The target is a protein containing a DUF6879 domain, and the sequence used here may cover only that domain. Its binding site spans strands, neighbouring helices and loops, mixing aromatic and aliphatic side chains with charged ones.

The target sequence: MEPWTRLIRRVTGEGKTVRRVRVVTEPHTPYIQWEHTTTALDEEAGEEIRWLPRHRLPESITFPVGGNDWWLYDDRLLAVGHFGPDGRVLGSELIEDPDTVAECVRLRDLLWSAAIPHPEYKP

The starting design, a 63-residue minibinder: RIPKEGDYDGVKPYFSEDQLEAFKKMVKDYNEDSKDLSPEERRSRGNLMTATFILEVYLKKNQ

The binder meets the site with an N-terminal loop and two helices. Every structure and binding outcome here is a computed prediction, not a laboratory measurement. Each step mutates the best binder so far, the working design, and is compared with it.

## Step 1: Asn47

In which direction does asparagine 47 to aspartate push binding? Neither way in the prediction, so Asn47 stays. In the binder's second helix, either residue hydrogen-bonds to the target's Trp71 and rests against Trp71 and Phe83. Aspartate brings a negative charge near the target's Asp69, at no apparent cost.

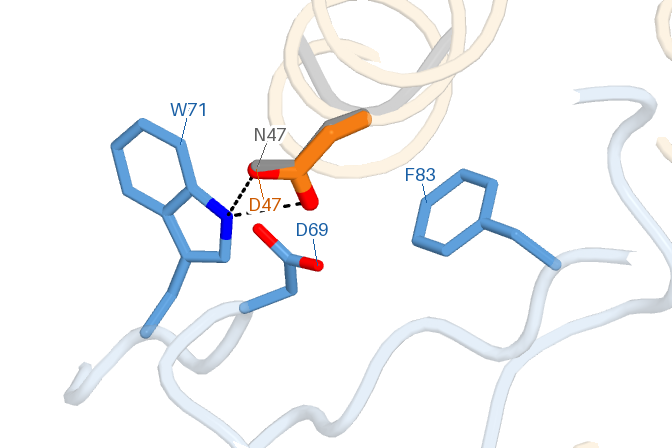
Asparagine 47 to aspartate, with the old side chain gray, the new one orange, and target residues Asp69, Trp71 and Phe83 blue. Dashes in these pictures mark polar contacts in a single prediction; a bond that most other predictions lack is treated as absent in the text.

## Step 2: Glu40

Should glutamate 40 to glutamine make binding worse? No, it should be about the same, and Glu40 remains. Both versions of this second-helix residue hydrogen-bond to the target's Thr29 and touch its Tyr31 and Ile32, suggesting that the charge is dispensable.

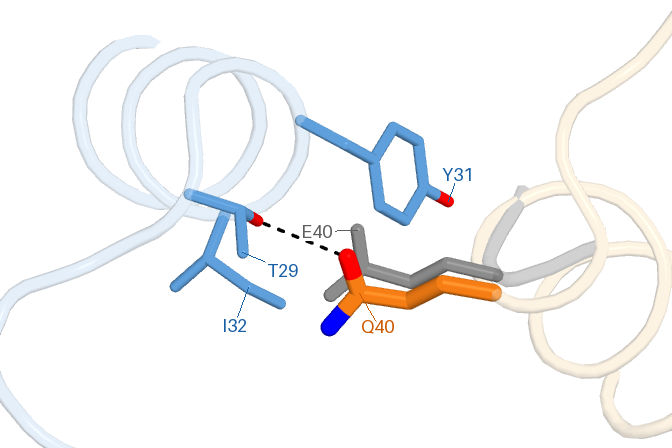
Glutamate 40 to glutamine, beside the target's Thr29, Tyr31 and Ile32.

## Step 3: Gly10

Is binding stronger or weaker after glycine 10 to asparagine? Neither: it is modelled as about equal. The binder's loop gives up a backbone hydrogen bond with the target's Leu94 and leans on neighbouring Glu93 instead. The mutation is not kept.

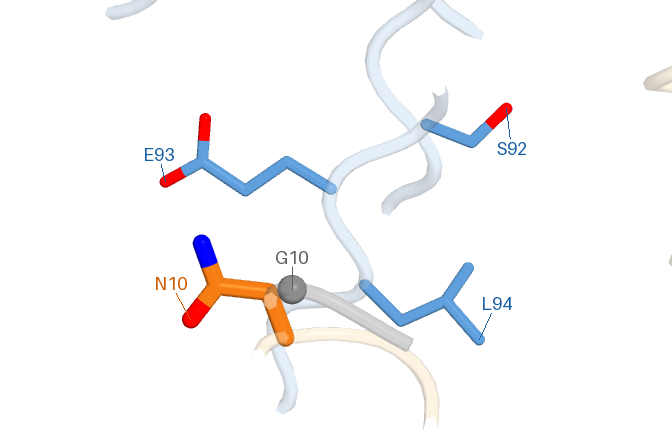
Glycine 10 to asparagine, with the target's Ser92, Glu93 and Leu94.

## Step 4: Tyr14, Arg42, Arg43 and Tyr58

Would we anticipate weaker binding from tyrosine 14 to alanine, arginine 42 to glutamate, arginine 43 to lysine and tyrosine 58 to arginine together? Yes, far weaker binding is predicted, and the set is dropped.

The variant cannot be placed reliably on the target, so only the old contacts offer clues. Tyr14 in the binder's loop covers the target's Leu77, Leu94 and Glu96. In the second helix, Arg42 and Arg43 form salt bridges with the target's Asp86 and Asp69 respectively, while Tyr58 lies against its Tyr73 and Leu77 and hydrogen-bonds to Asp74. Losing aromatic packing or facing Asp86 with another acid could hurt, but no single mutation can be blamed.

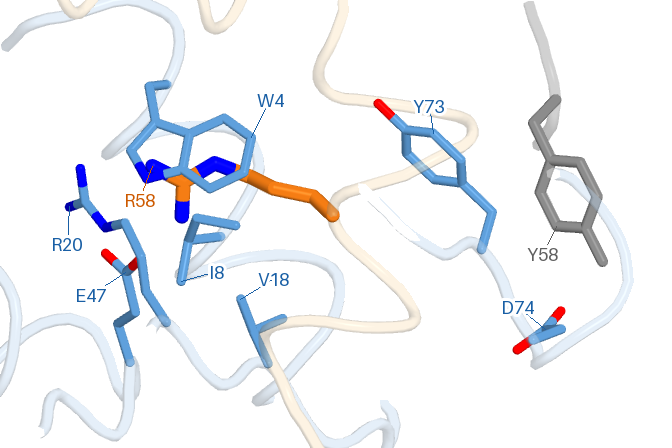
Tyrosine 58 to arginine, with the variant overlaid on the earlier pose, near target residues including Trp4, Arg20, Tyr73 and Asp74.

## Step 5: Leu48

Is leucine 48 to isoleucine worth making for tighter binding? Probably not, as predicted binding is unchanged. From the second helix, either isomer offers a hydrophobic surface to the target's Trp4 and Trp71. Leucine stays.

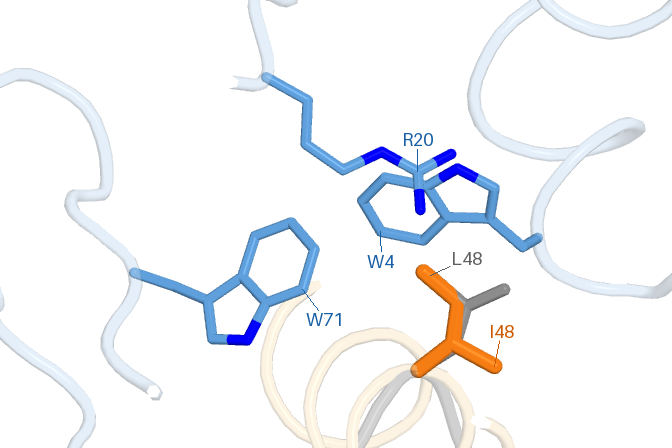
Leucine 48 to isoleucine, beside the target's Trp4, Arg20 and Trp71.

## Step 6: Asn62

Which way does asparagine 62 to glutamine move binding? The prediction stays put, and so does the working design. Asn62, at the end of the second helix, only grazes the target's Arg76, and the longer glutamine finds no lasting partner.

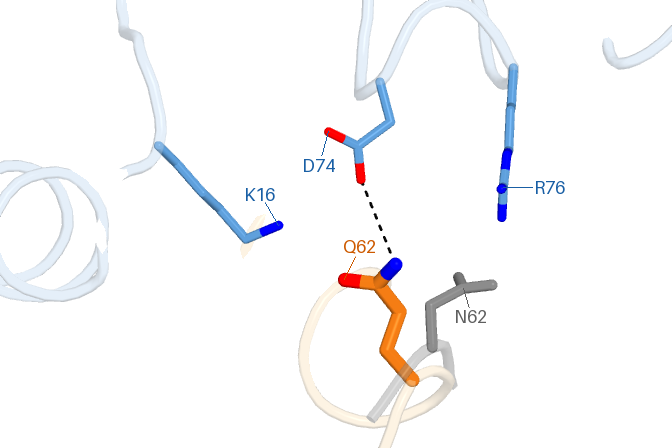
Asparagine 62 to glutamine, with the target's Lys16, Asp74 and Arg76.

## Step 7: Pro3, Asn47, Met49 and Ala51

Should a variant with proline 3 to tyrosine, asparagine 47 to histidine, methionine 49 to proline and alanine 51 to lysine bind worse? No, it is expected to bind about as well, and the set is not adopted.

In the loop, Tyr3 touches the target's His82 as proline does. His47 hydrogen-bonds to the target's Asp69 instead of Trp71, and Pro49 loses methionine's faint contact with its Val89. Lys51 reaches the target's Trp4 but approaches the like charge of Arg20. Meanwhile, the binder's Leu55 gains Trp4 and its Leu48 loses Trp71. Proline usually strains a helix, so gains and losses may be cancelling.

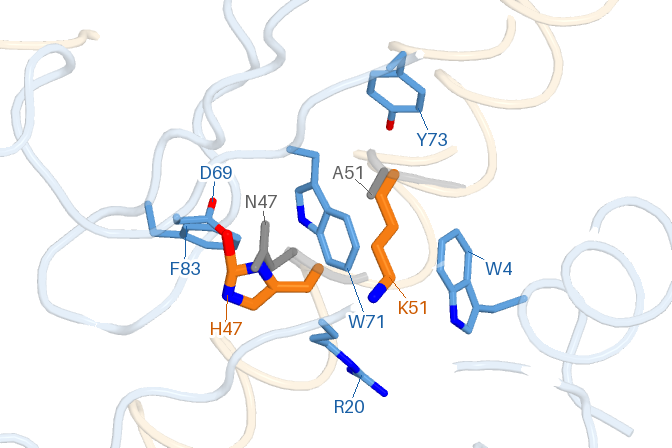
Asparagine 47 to histidine and alanine 51 to lysine, among target residues including Trp4, Arg20, Asp69 and Trp71.

## Step 8: Glu5

Does glutamate 5 to aspartate strengthen or weaken binding? Neither, by the prediction. The shorter acid in the binder's loop keeps the salt bridge with the target's Arg88 but no longer reaches Leu90. The working design retains glutamate.

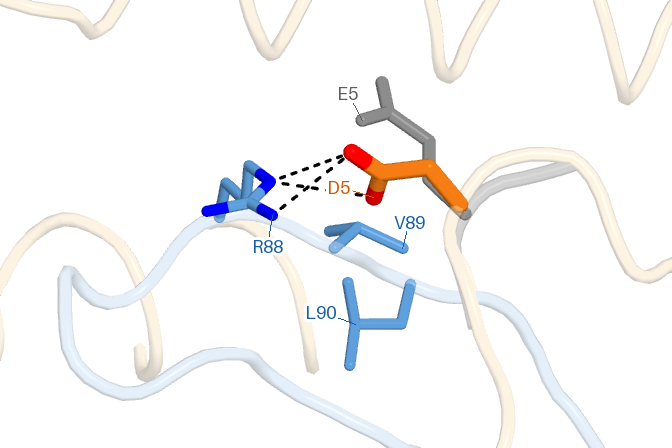
Glutamate 5 to aspartate, beside the target's Arg88, Val89 and Leu90.

## Step 9: Lys4

Would we expect lysine 4 to asparagine to weaken binding? No, comparable binding is expected, and the mutation is set aside. Either loop residue merely brushes the target's Leu90, so little changes at the interface.

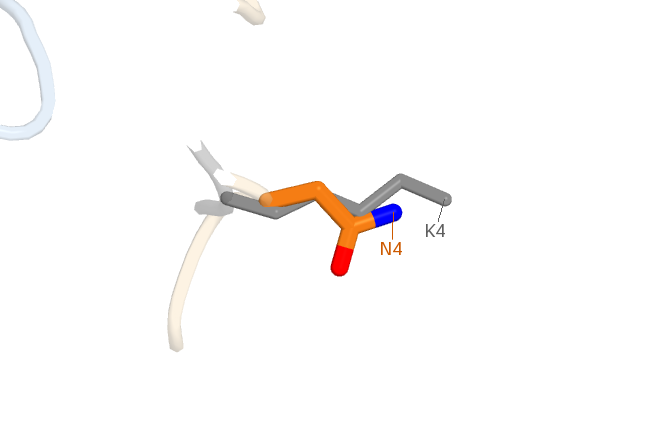
Lysine 4 to asparagine, with no target residue close enough to be drawn.

## Step 10: Lys4, Asp7, Phe23 and Asp33

Is it worth combining lysine 4 to valine, aspartate 7 to glutamate, phenylalanine 23 to tyrosine and aspartate 33 to asparagine? Likely so: predicted binding improves, and all four enter the working design.

In the first helix, Phe23 hardly meets the target's Ser92, whereas tyrosine, with its added hydroxyl, hydrogen-bonds to that serine's backbone and side chain. In the loop, Val4 loses a marginal contact with the target's Leu90 and Glu7 keeps one. Binder position 33 has no stable contact before or after. Tyr23 is the plausible cause, though it is not tested alone.

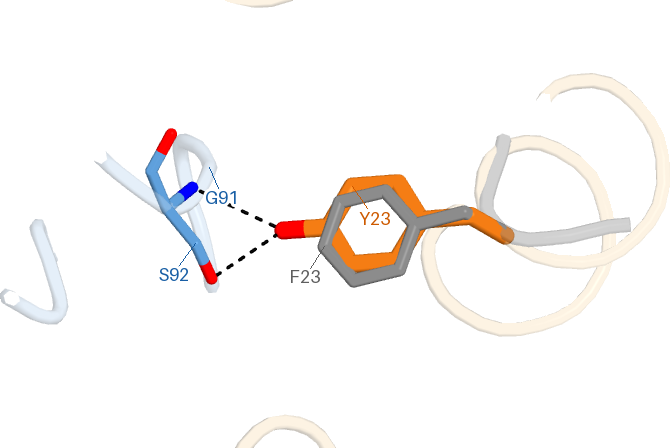
Phenylalanine 23 to tyrosine, beside the target's Gly91 and Ser92.

## Step 11: Tyr23, Glu40, Leu48 and Ala51

Where do tyrosine 23 to phenylalanine, glutamate 40 to glutamine, leucine 48 to tyrosine and alanine 51 to leucine push binding? Downward, in the prediction, so none is kept.

Phe23 gives up the hydrogen bonds to the target's Ser92, and Gln40 retains only its Tyr31 contact. Tyr48 leaves the target's Trp71 for Met1, Arg20 and a hydrogen bond to Arg22, while Leu51 adds contact with its Trp4. The binder's Asn47 also loses Trp71, although its Glu56 gains a salt bridge to the target's Arg10. Since Gln40 alone is neutral in step 2, the missing hydroxyl and the rearrangement around Trp71 are likelier explanations.

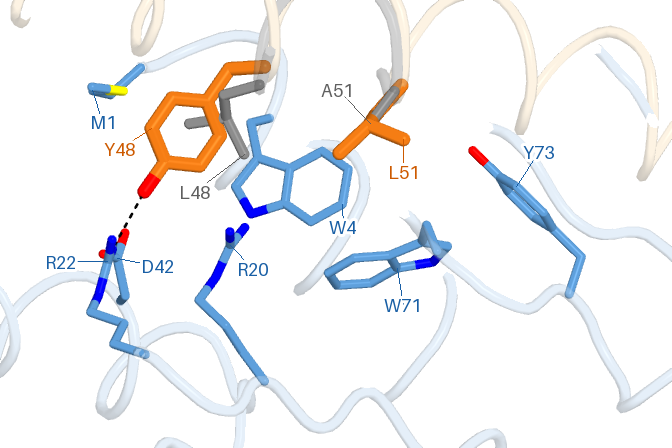
Leucine 48 to tyrosine and alanine 51 to leucine, among target residues including Met1, Trp4, Arg20, Arg22 and Trp71.

## Step 12: Arg43

Should arginine 43 to leucine bind worse than the working design? No, it is modelled as about the same, and arginine stays. The salt bridge to the target's Asp69 disappears, as does the binder's Asn47 contact with that acid. Leucine still sits against the target's Phe83 and keeps the backbone hydrogen bond with Gly87, which may matter more than charge.

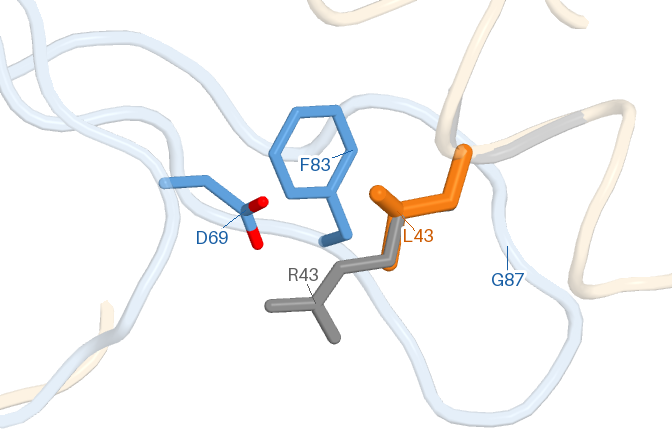
Arginine 43 to leucine, with the target's Asp69, Phe83 and Gly87.

## Step 13: Arg1

Is binding stronger or weaker with arginine 1 to phenylalanine? Stronger, by the prediction, and Phe1 is carried forward. Arginine at the binder's N-terminus has no settled partner, but phenylalanine lies against the target's His82 and Glu93. The binder's Pro3 also picks up the target's Leu90, so the ring may help seat the loop.

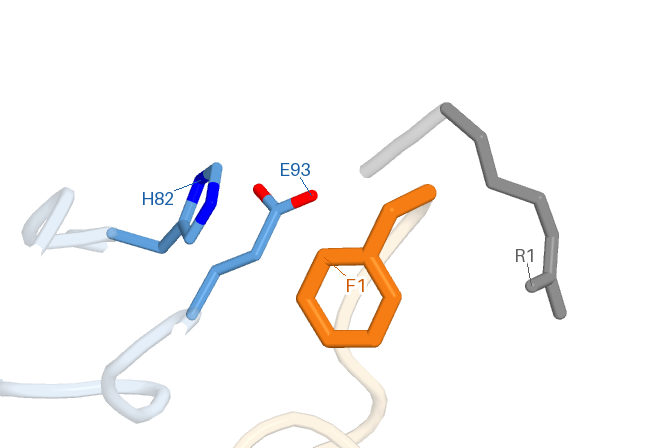
Arginine 1 to phenylalanine near the target's His82 and Glu93, with the old binder overlaid on the new pose.

## Step 14: Val27, Glu41, Ser44 and Ala51

Would we anticipate a loss from valine 27 to isoleucine, glutamate 41 to methionine, serine 44 to threonine and alanine 51 to isoleucine? Yes, predicted binding is far weaker, and the set is discarded.

Ile27 and Met41 preserve contacts with the target's Val89 and Tyr31 respectively. Thr44 still hydrogen-bonds to Tyr31, but loses its packing there and the hydrogen bond to the target's Glu35. Ile51 adds contact with the target's Trp4, and the Glu56 salt bridge of step 11 returns. Farther away, the binder's loop loses the target's His82 and the backbone bond to Leu94. Branched side chains at 44 and 51 might shift the binder, but their effects are not isolated.

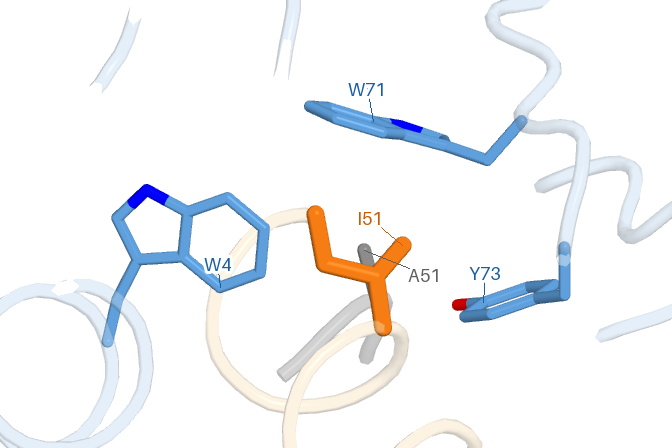
Alanine 51 to isoleucine, beside the target's Trp4, Trp71 and Tyr73.

## Step 15: Asn47 again

Is asparagine 47 to aspartate worth making in the current working design? Probably not: computed binding is again unchanged, so asparagine remains. Here Asn47 also hydrogen-bonds to the target's Asp69. Aspartate replaces that bond with neighbouring like charges, but keeps the target's Trp71 and Phe83 as partners.

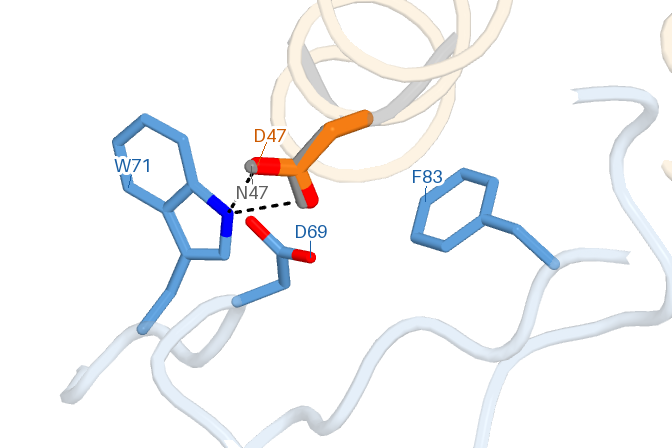
Asparagine 47 to aspartate, with the target's Asp69, Trp71 and Phe83.

## Step 16: Pro3

In which direction does proline 3 to tyrosine push binding by itself? Upward, according to the prediction, and it is kept. Proline touches the target's His82 and Leu90, whereas tyrosine lies against its Glu93. The binder's Tyr23 gains packing with the target's Ser92, but Phe1, Gly10 and Val11 in the loop lose contacts with the target's His82, Leu94 and Ser92 respectively.

These trades do not clearly explain the gain. The same mutation is part of a neutral set in step 7, so context may matter.

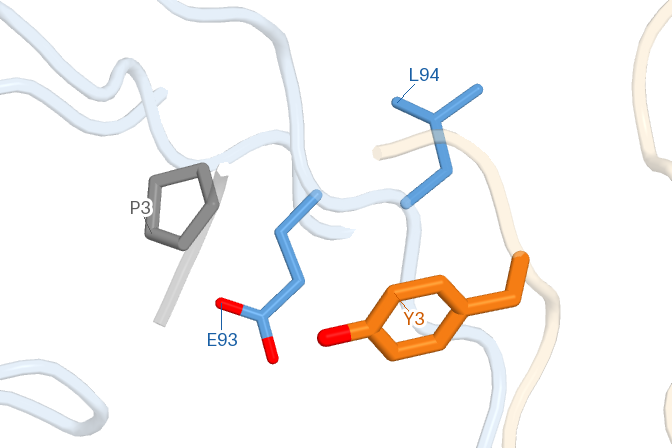
Proline 3 to tyrosine near the target's Glu93 and Leu94, with the old binder overlaid on the new pose.

## The resulting design

The best design comes from step 16 and is predicted to bind far better than the start. It carries Val4, Glu7, Tyr23 and Asn33 from step 10, plus Phe1 and Tyr3.

Its sequence: FIYVEGEYDGVKPYFSEDQLEAYKKMVKDYNENSKDLSPEERRSRGNLMTATFILEVYLKKNQ

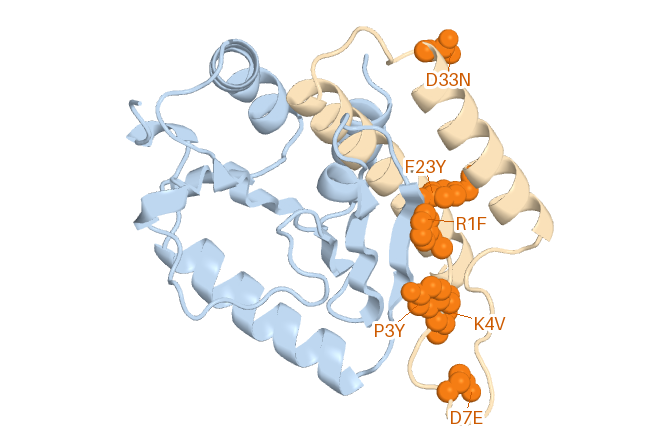
The whole final complex, with the target pale blue, the binder pale orange and side chains that differ from the start as orange spheres.

## What this target wants

The predictions favor a hydrophobic face on the binder's second helix. Leu48, Ala51, Thr52, Ile54, Leu55 and Tyr58 cover a target patch that includes Trp4, Leu7, Trp71, Tyr73 and Leu77. Polar contacts accompany it, with the binder's Ser44 bonding to the target's Tyr31 and Glu35, and Arg42 pairing with the target's Asp86. Charge seems less important at binder positions 40, 43 and 47, which accept glutamine, leucine and aspartate respectively.

Elsewhere, the binder's Tyr14 and Phe15 cover the target's Leu94, while Val27, Tyr30 and Asn31 in the first helix meet the target's Val89. The predicted gains lie nearby: aromatic residues at binder positions 1 and 3, each supported by a single mutation, and probably a tyrosine at 23 that can hydrogen-bond to the target's Ser92.

The predictions disfavor replacing the binder's Tyr14, Arg42, Arg43 and Tyr58 together. They also suggest caution about enlarging position 44 or 48 along with 51, although the tolerated Lys51 variant shows that size at 51 is not always a penalty. These warnings all rest on combined mutations, so they apply more firmly to the combinations than to any one residue.